# Tuning a minibinder against UPF0235 protein GX536_01095

The target was UPF0235 protein GX536_01095 from an Actinomycetes bacterium, possibly a single domain of it: MYKGAPAVGVRVSPGAKQSRVQGTIGGKLKVRVAAPPEAGRANAAVLSLMAAQLGLHVSSLDIVAGSSSRDKVIAFRGIDTAGLRMRLAEVVKEAGSSG

The starting design was a 94-residue minibinder: DNRRIRRFFRRLLRRGIISQLDYDDLLSMANSAADHIRELRRKYRDDPEEMRRVRQQYREFRENLREELQDENIPPELVQEFLRIFDAEALRNQ

This is the structural model for those sequences.
Amino acid sequence: MYKGAPAVGVRVSPGAKQSRVQGTIGGKLKVRVAAPPEAGRANAAVLSLMAAQLGLHVSSLDIVAGSSSRDKVIAFRGIDTAGLRMRLAEVVKEAGSSG
Amino acid sequence: DNRRIRRFFRRLLRRGIISQLDYDDLLSMANSAADHIRELRRKYRDDPEEMRRVRQQYREFRENLREELQDENIPPELVQEFLRIFDAEALRNQ
């Protein structure tokens, strides 16, 4: 948790055909993004993907660690830990059934 | 273009080792990484300090791709074959 907001570790793979959540790996959420590997573009794509997947406004998300790394930590304002955990479980479940 | 990378993933698709969705993603990711490394090498080939950073980025992209293939349960022998092909494409002089 980061400064009272719940946070999630995310493993990001850039350069994919389209952005999507793949599931989990090592306790982190694994995502692919359709952004080039350049720093900054992948960050914007990850935030947009996660906001859309969780039904949150992108302005309530922040990358609080790993902004120049594939392993990032994203904090979510305006939702508690239980709520975030429940929405993430739904996203991971849907990724597996799409898959 | 990265013909050897494309042929490798097409072979995996034809053999049923990967799905069409994974073929599209893995090919795109491998092409993007190889193209990016070749561009960086071209841009910075006369700058030893920047080339050290490019080599570090190459190692990171290579490791990321190795893990992506492992996550799809691609057999280790084929993962090693991919890495040899990726090295040849990313490090060719173009």
């Amino acid at each position: 948790m980061y400064k009272g907001a719940p946070a999630v570790g995310v493993r990001v793979s850039p350069g994919a055909k389209q952005s999507r959540v793949q599931g989990t790996i090592g306790g982190k959420l694994k995502v692919r993004v359709a952004a080039p590997p350049e720093a900054g573009r992948a960050n914007a794509a990850v935030l947009s993907l996660m906001a859309a997947q969780l039904g949150l406004h992108v302005s309530s998300l922040d990358i609080v660690a790993g902004s120049s790394s594939r392993d990032k930590v994203i904090a979510f304002r305006g939702i508690d830990t239980a709520g975030l955990r429940m929405r993430l479980a739904e996203v991971v479940k849907e990724a597996g059934s799409s898959g | 273009d990265n013909r050897r990378i494309r042929r490798f993933f097409r072979r995996l698709l034809r053999r049923g080792i990967i799905s069409q969705l994974d073929y599209d993603d893995l090919l795109s990711m491998a092409n993007s990484a190889a193209d990016h490394i070749r561009e960086l090498r071209r841009k910075y080939r006369d700058d030893p300090e920047e080339m050290r950073r490019v080599r570090q980025q190459y190692r990171e992209f290579r490791e990321n791709l190795r893990e992506e293939l492992q996550d799809e349960n691609i057999p280790p022998e084929l993962v090693q074959e991919f890495l040899r092909i990726f090295d040849a494409e990313a490090l060719r002089n173009q």

The site on the target combined basic strand residues (Arg11, Arg20, Lys30, Arg32) with Ser13, exposed loop backbone at Gly15 to Lys17, and loops carrying Pro37, Glu38 and Arg70. The binder met it with helices 2 and 3. All structures and binding effects here were computed, and experiments might show otherwise. Each variant was made from, and compared with, the baseline, meaning the best design up to that point.

## D25V

Predicted affinity fell sharply with D25V in helix 2. Binder Asp25 had formed salt bridges with target Arg20 and Arg32 and a hydrogen bond to the Lys17 backbone. A valine side chain can do neither, which probably explains why no reliable binding pose emerged.

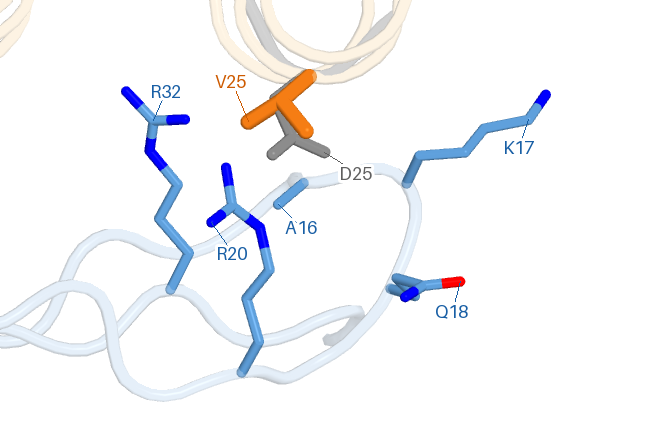
D25V laid onto the earlier pose near target Lys17, Arg20 and Arg32, with the old side chain gray, the new one orange and target residues blue. In every panel, a dashed line is a polar contact in that particular model; some don't hold up in repeat predictions, and the text doesn't count them.

## M29L and F61S

The calculation strongly disfavored M29L with F61S. Binder Met29, in helix 2, had rested against target Ser13, Gly15, Ala16 and Arg32, while Phe61, in helix 3, covered target Pro37. The variant could not be placed with confidence. Leucine's branched shape or the loss of the aromatic ring could have been responsible.

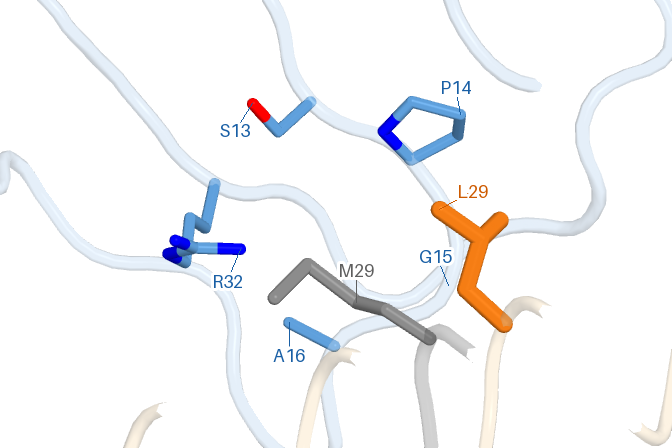
M29L beside target Ser13, Gly15, Ala16 and Arg32.

## N64L and E68T

Together, the helix 3 replacements N64L and E68T lowered predicted affinity. Binder Asn64 had hydrogen-bonded to target Arg70, and binder Glu68 had engaged target Ser13, Lys30 and Arg32. The new pose was uncertain, but removing an amide and a negative charge plausibly suited this basic patch poorly.

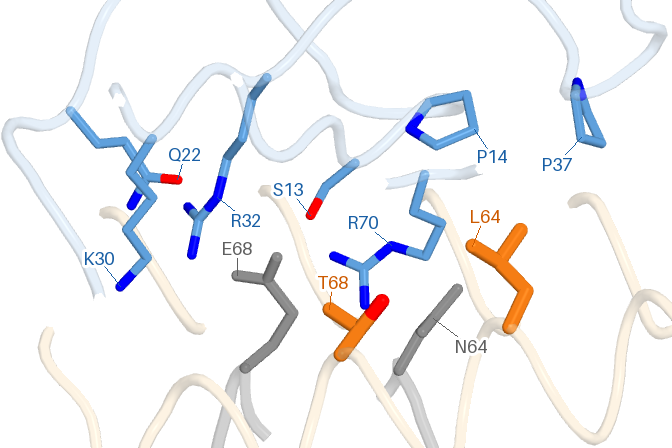
N64L and E68T near target Ser13, Lys30, Arg32 and Arg70.

## L26M

L26M in helix 2 left predicted affinity about level and was not kept. Leucine and methionine alike only grazed target Arg32, so this hydrophobic exchange apparently had little to act on.

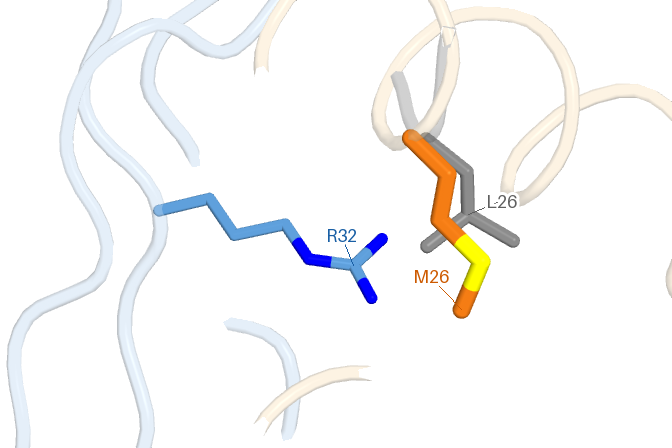
L26M next to target Arg32.

## H36K

The calculation was essentially indifferent to H36K in helix 2, so histidine stayed. It had lain against target Pro37 and Glu38, whereas lysine found no lasting partner. This suggested that the histidine's packing contributed little.

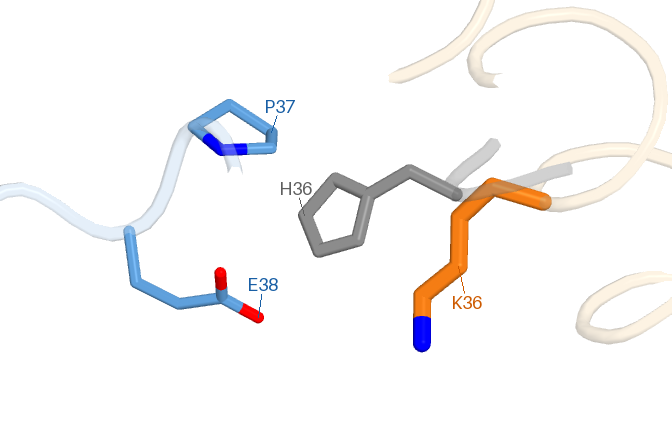
H36K with target Pro37 and Glu38.

## L26K and E68S

Combining L26K with E68S brought a large fall in predicted affinity, and no dependable pose. Serine lacked the charge that had paired binder Glu68 with target Lys30 and Arg32, and the binder's new lysine may have been repelled by that same arginine. The effects could not be separated.

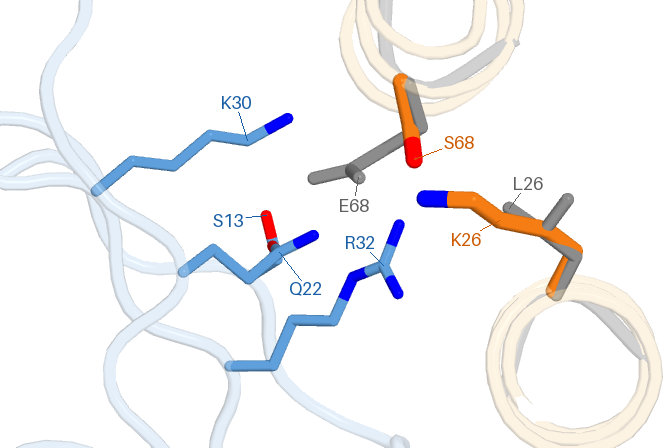
L26K and E68S laid onto the earlier pose, near target Ser13, Lys30 and Arg32.

## N64W and D71E

Predicted affinity rose with N64W and D71E in helix 3, and the pair entered the baseline. Binder Trp64 gave up asparagine's hydrogen bond to target Arg70 but packed against Pro14, Pro37 and Arg70, all good partners for a broad aromatic ring.

Binder Asp71 had paired only with target Lys30. The longer glutamate kept that salt bridge, added bridges to target Arg11 and Arg70, and leaned on Arg11 and Ile25. Either replacement could have supplied the gain.

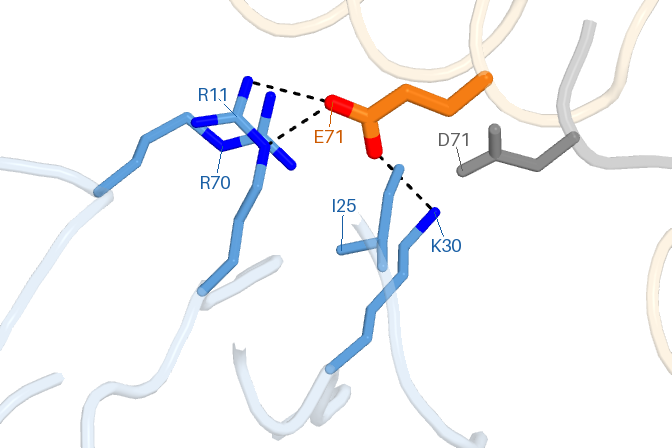
D71E among target Arg11, Ile25, Lys30 and Arg70.

## D25N

D25N was heavily disfavored by the calculation, leaving the binding geometry unresolved. Asparagine has nearly the shape of aspartate and can hydrogen-bond, but cannot form salt bridges with target Arg20 and Arg32. Taken with the valine result, this pointed to a need for negative charge.

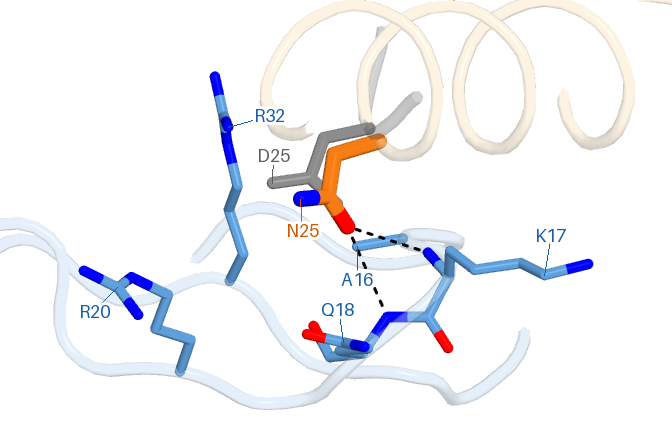
D25N near target Lys17, Arg20 and Arg32.

## E60Q

The calculation favored E60Q in helix 3, which was carried forward. Binder Glu60 had no persistent target contact, and glutamine merely brushed target Ser68. The contacts did not explain the gain.

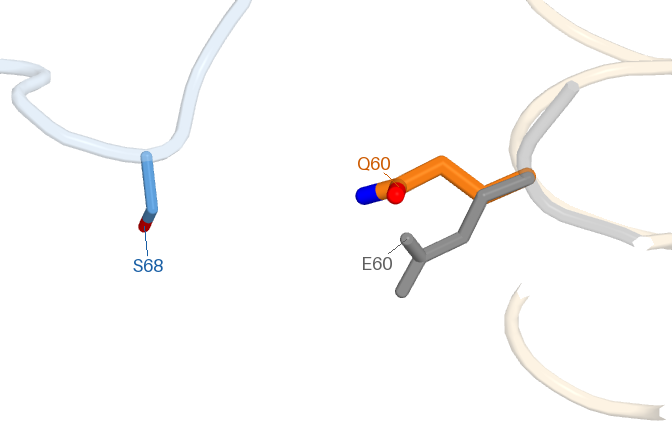
E60Q beside target Ser68.

## E68Q

With E68Q, predicted affinity fell steeply. In this baseline, binder Glu68 hydrogen-bonded to target Ser13 and formed salt bridges with Lys30, Arg32 and Arg70. Its similarly sized, neutral counterpart gave no trustworthy pose. This single replacement implicated charge, consistent with the earlier threonine and serine variants.

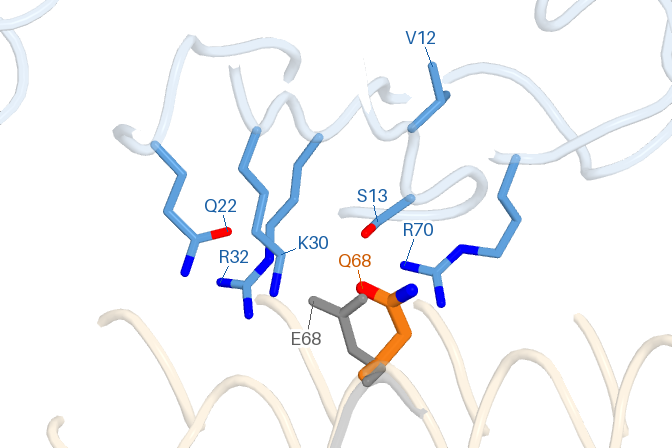
E68Q laid onto the earlier pose, among target Ser13, Lys30, Arg32 and Arg70.

## S32T and E68D

S32T with E68D raised predicted affinity, giving a new baseline. In helix 2, binder Ser32 had hardly reached target Pro37, while threonine, with its extra methyl group, settled against target Gly15. Binder Asp68 retained the bonds to target Ser13 and Arg70 but lost the salt bridges to Lys30 and Arg32, so those appeared dispensable while an acid remained.

Elsewhere, binder Met29 lost contact with target Arg32, and binder Glu71 traded its bridge to target Arg70 for packing against Lys30. Neither replacement could be credited alone.

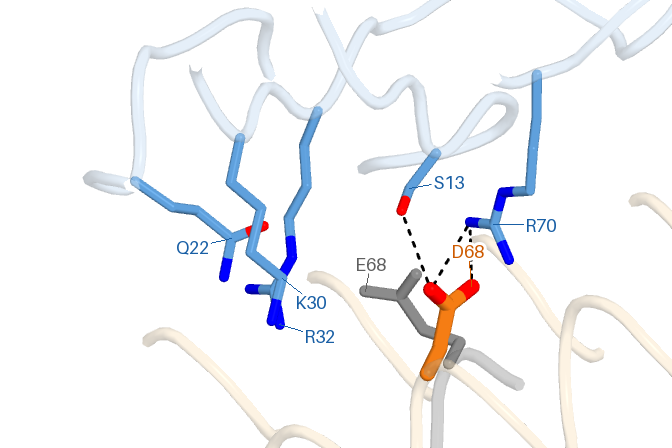
E68D with target Ser13, Lys30, Arg32 and Arg70.

## D24E, A33T and H36Y

The helix 2 trio D24E, A33T and H36Y was favored by the calculation, and all were kept. Binder His36 had by then only skimmed target Glu38, whereas tyrosine lay against both Pro37 and Glu38. Binder position 24 remained at the fringe of target Lys17, and Thr33 just reached target Pro37, where alanine had made no steady contact.

Binder Thr32 also gained packing against target Pro36, although binder Asp22 lost its bridge to target Arg20 and binder Glu71 its packing against target Lys30. The larger ring on proline was a plausible contributor, but was not tested alone.

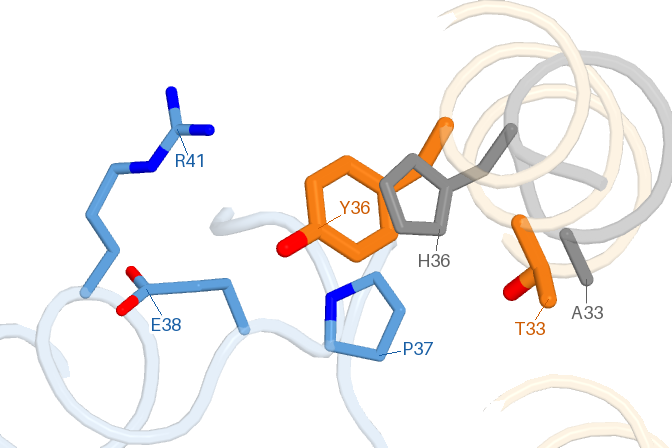
H36Y and A33T near target Pro37, Glu38 and Arg41.

## L21R and Q60E

Predicted affinity hardly moved with L21R and Q60E, and the baseline stood. In helix 2, binder Arg21 packed against target Arg20 as leucine had, though it brought like charges together. Binder position 60 still only brushed target Ser68. Reversing the earlier E60Q gain showed no net cost here, for reasons the contacts left unclear.

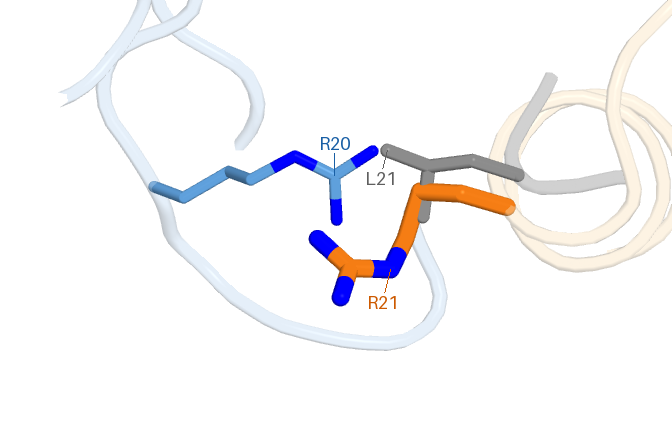
L21R beside target Arg20.

## S28Y

S28Y in helix 2 caused a large drop in predicted affinity. Tyrosine still touched target Ala16 and Lys17 but lost serine's hydrogen bond to the Gly15 backbone. Hydrogen bonds from binder Asp25 to the target Lys17 backbone, and between the backbones of binder Met29 and target Gly15, also disappeared. The bulky ring probably kept the helix from seating closely against this loop.

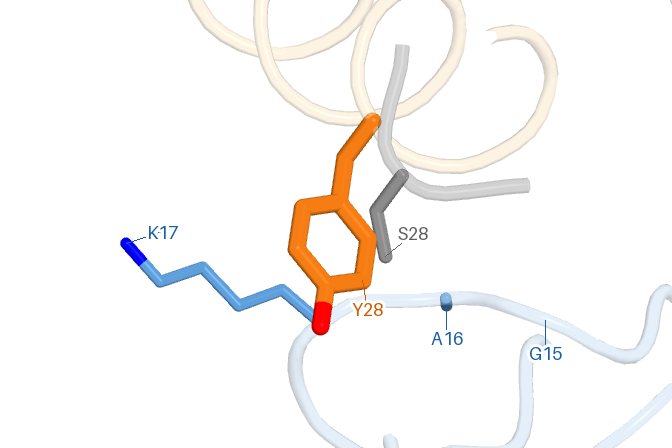
S28Y alongside target Gly15, Ala16 and Lys17.

## T32W, T33A and W64F

A variant carrying T32W, T33A and W64F was strongly disfavored by the calculation and had no convincing pose. Binder Thr32 had fitted against target Gly15 and Pro36, where tryptophan may have been too large. Binder Trp64 had covered target Pro14, Ser69 and Arg70, and phenylalanine offered less surface. Binder Thr33 had made only marginal contact, but no single replacement could be blamed or cleared.

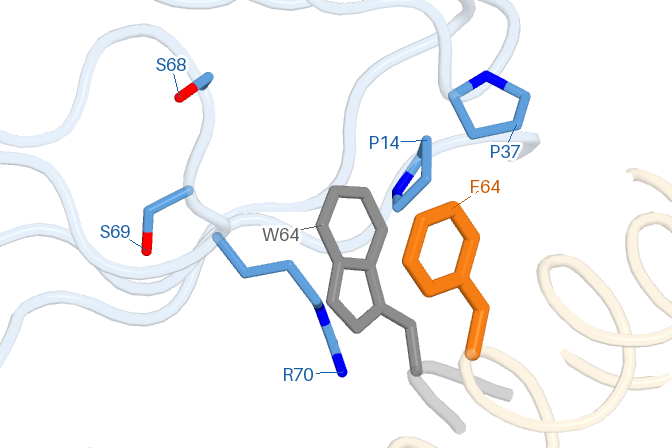
W64F near target Pro14, Ser69 and Arg70.

## Y36K and D68E

Predicted affinity fell when Y36K was paired with D68E, and neither was kept. Binder Lys36 formed a salt bridge with target Glu38, and binder Glu68 regained bridges to target Lys30 and Arg32. However, tyrosine's packing against target Pro37 was gone, as was that of binder Thr32 against target Gly15. Close fit along these loops may have mattered more than added charge pairs.

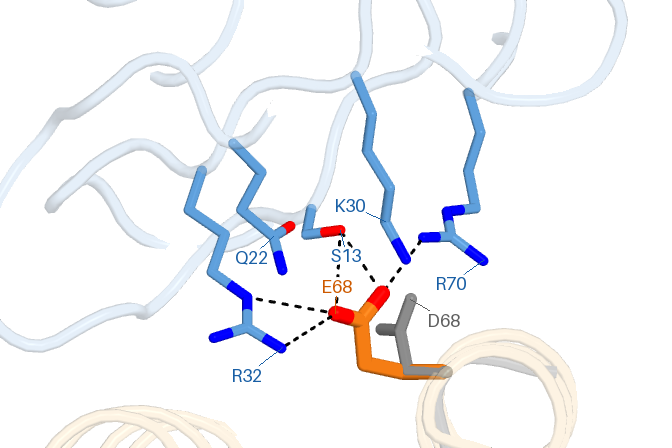
D68E among target Ser13, Lys30, Arg32 and Arg70.

## The final design

The best design carried D24E, S32T, A33T, H36Y, E60Q, N64W, E68D and D71E. Its predicted affinity was far above that of the start, and its interface was modelled with confidence.

Its sequence was: DNRRIRRFFRRLLRRGIISQLDYEDLLSMANTTADYIRELRRKYRDDPEEMRRVRQQYRQFREWLREDLQEENIPPELVQEFLRIFDAEALRNQ

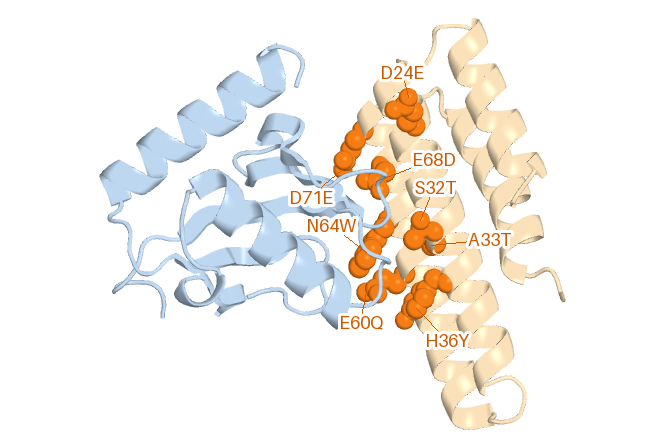
The whole final complex, with the target pale blue, the binder pale orange and side chains that differ from the start as orange spheres.

## What this target wants from a binder

The predictions favored acids facing the target's basic residues. The evidence was clearest at binder position 25, opposite target Arg20 and Arg32, and at position 68, opposite target Ser13 and Arg70. Binder Asp22, Glu67, Glu71 and Glu72 extended that network.

Along the target's Gly15 loop, the favored binder had a small hydrogen-bonding serine at 28, with methionine at 29 and threonine at 32. Its aromatics at 36, 61 and 64 covered target prolines, though support for them, as for positions 29 and 32, came from combined replacements.

The predictions argued against neutralizing binder position 25 or 68, even with a matching amide, and against bulk at 28 and possibly 32. They also gave no reason to pursue extra salt bridges at the expense of close packing.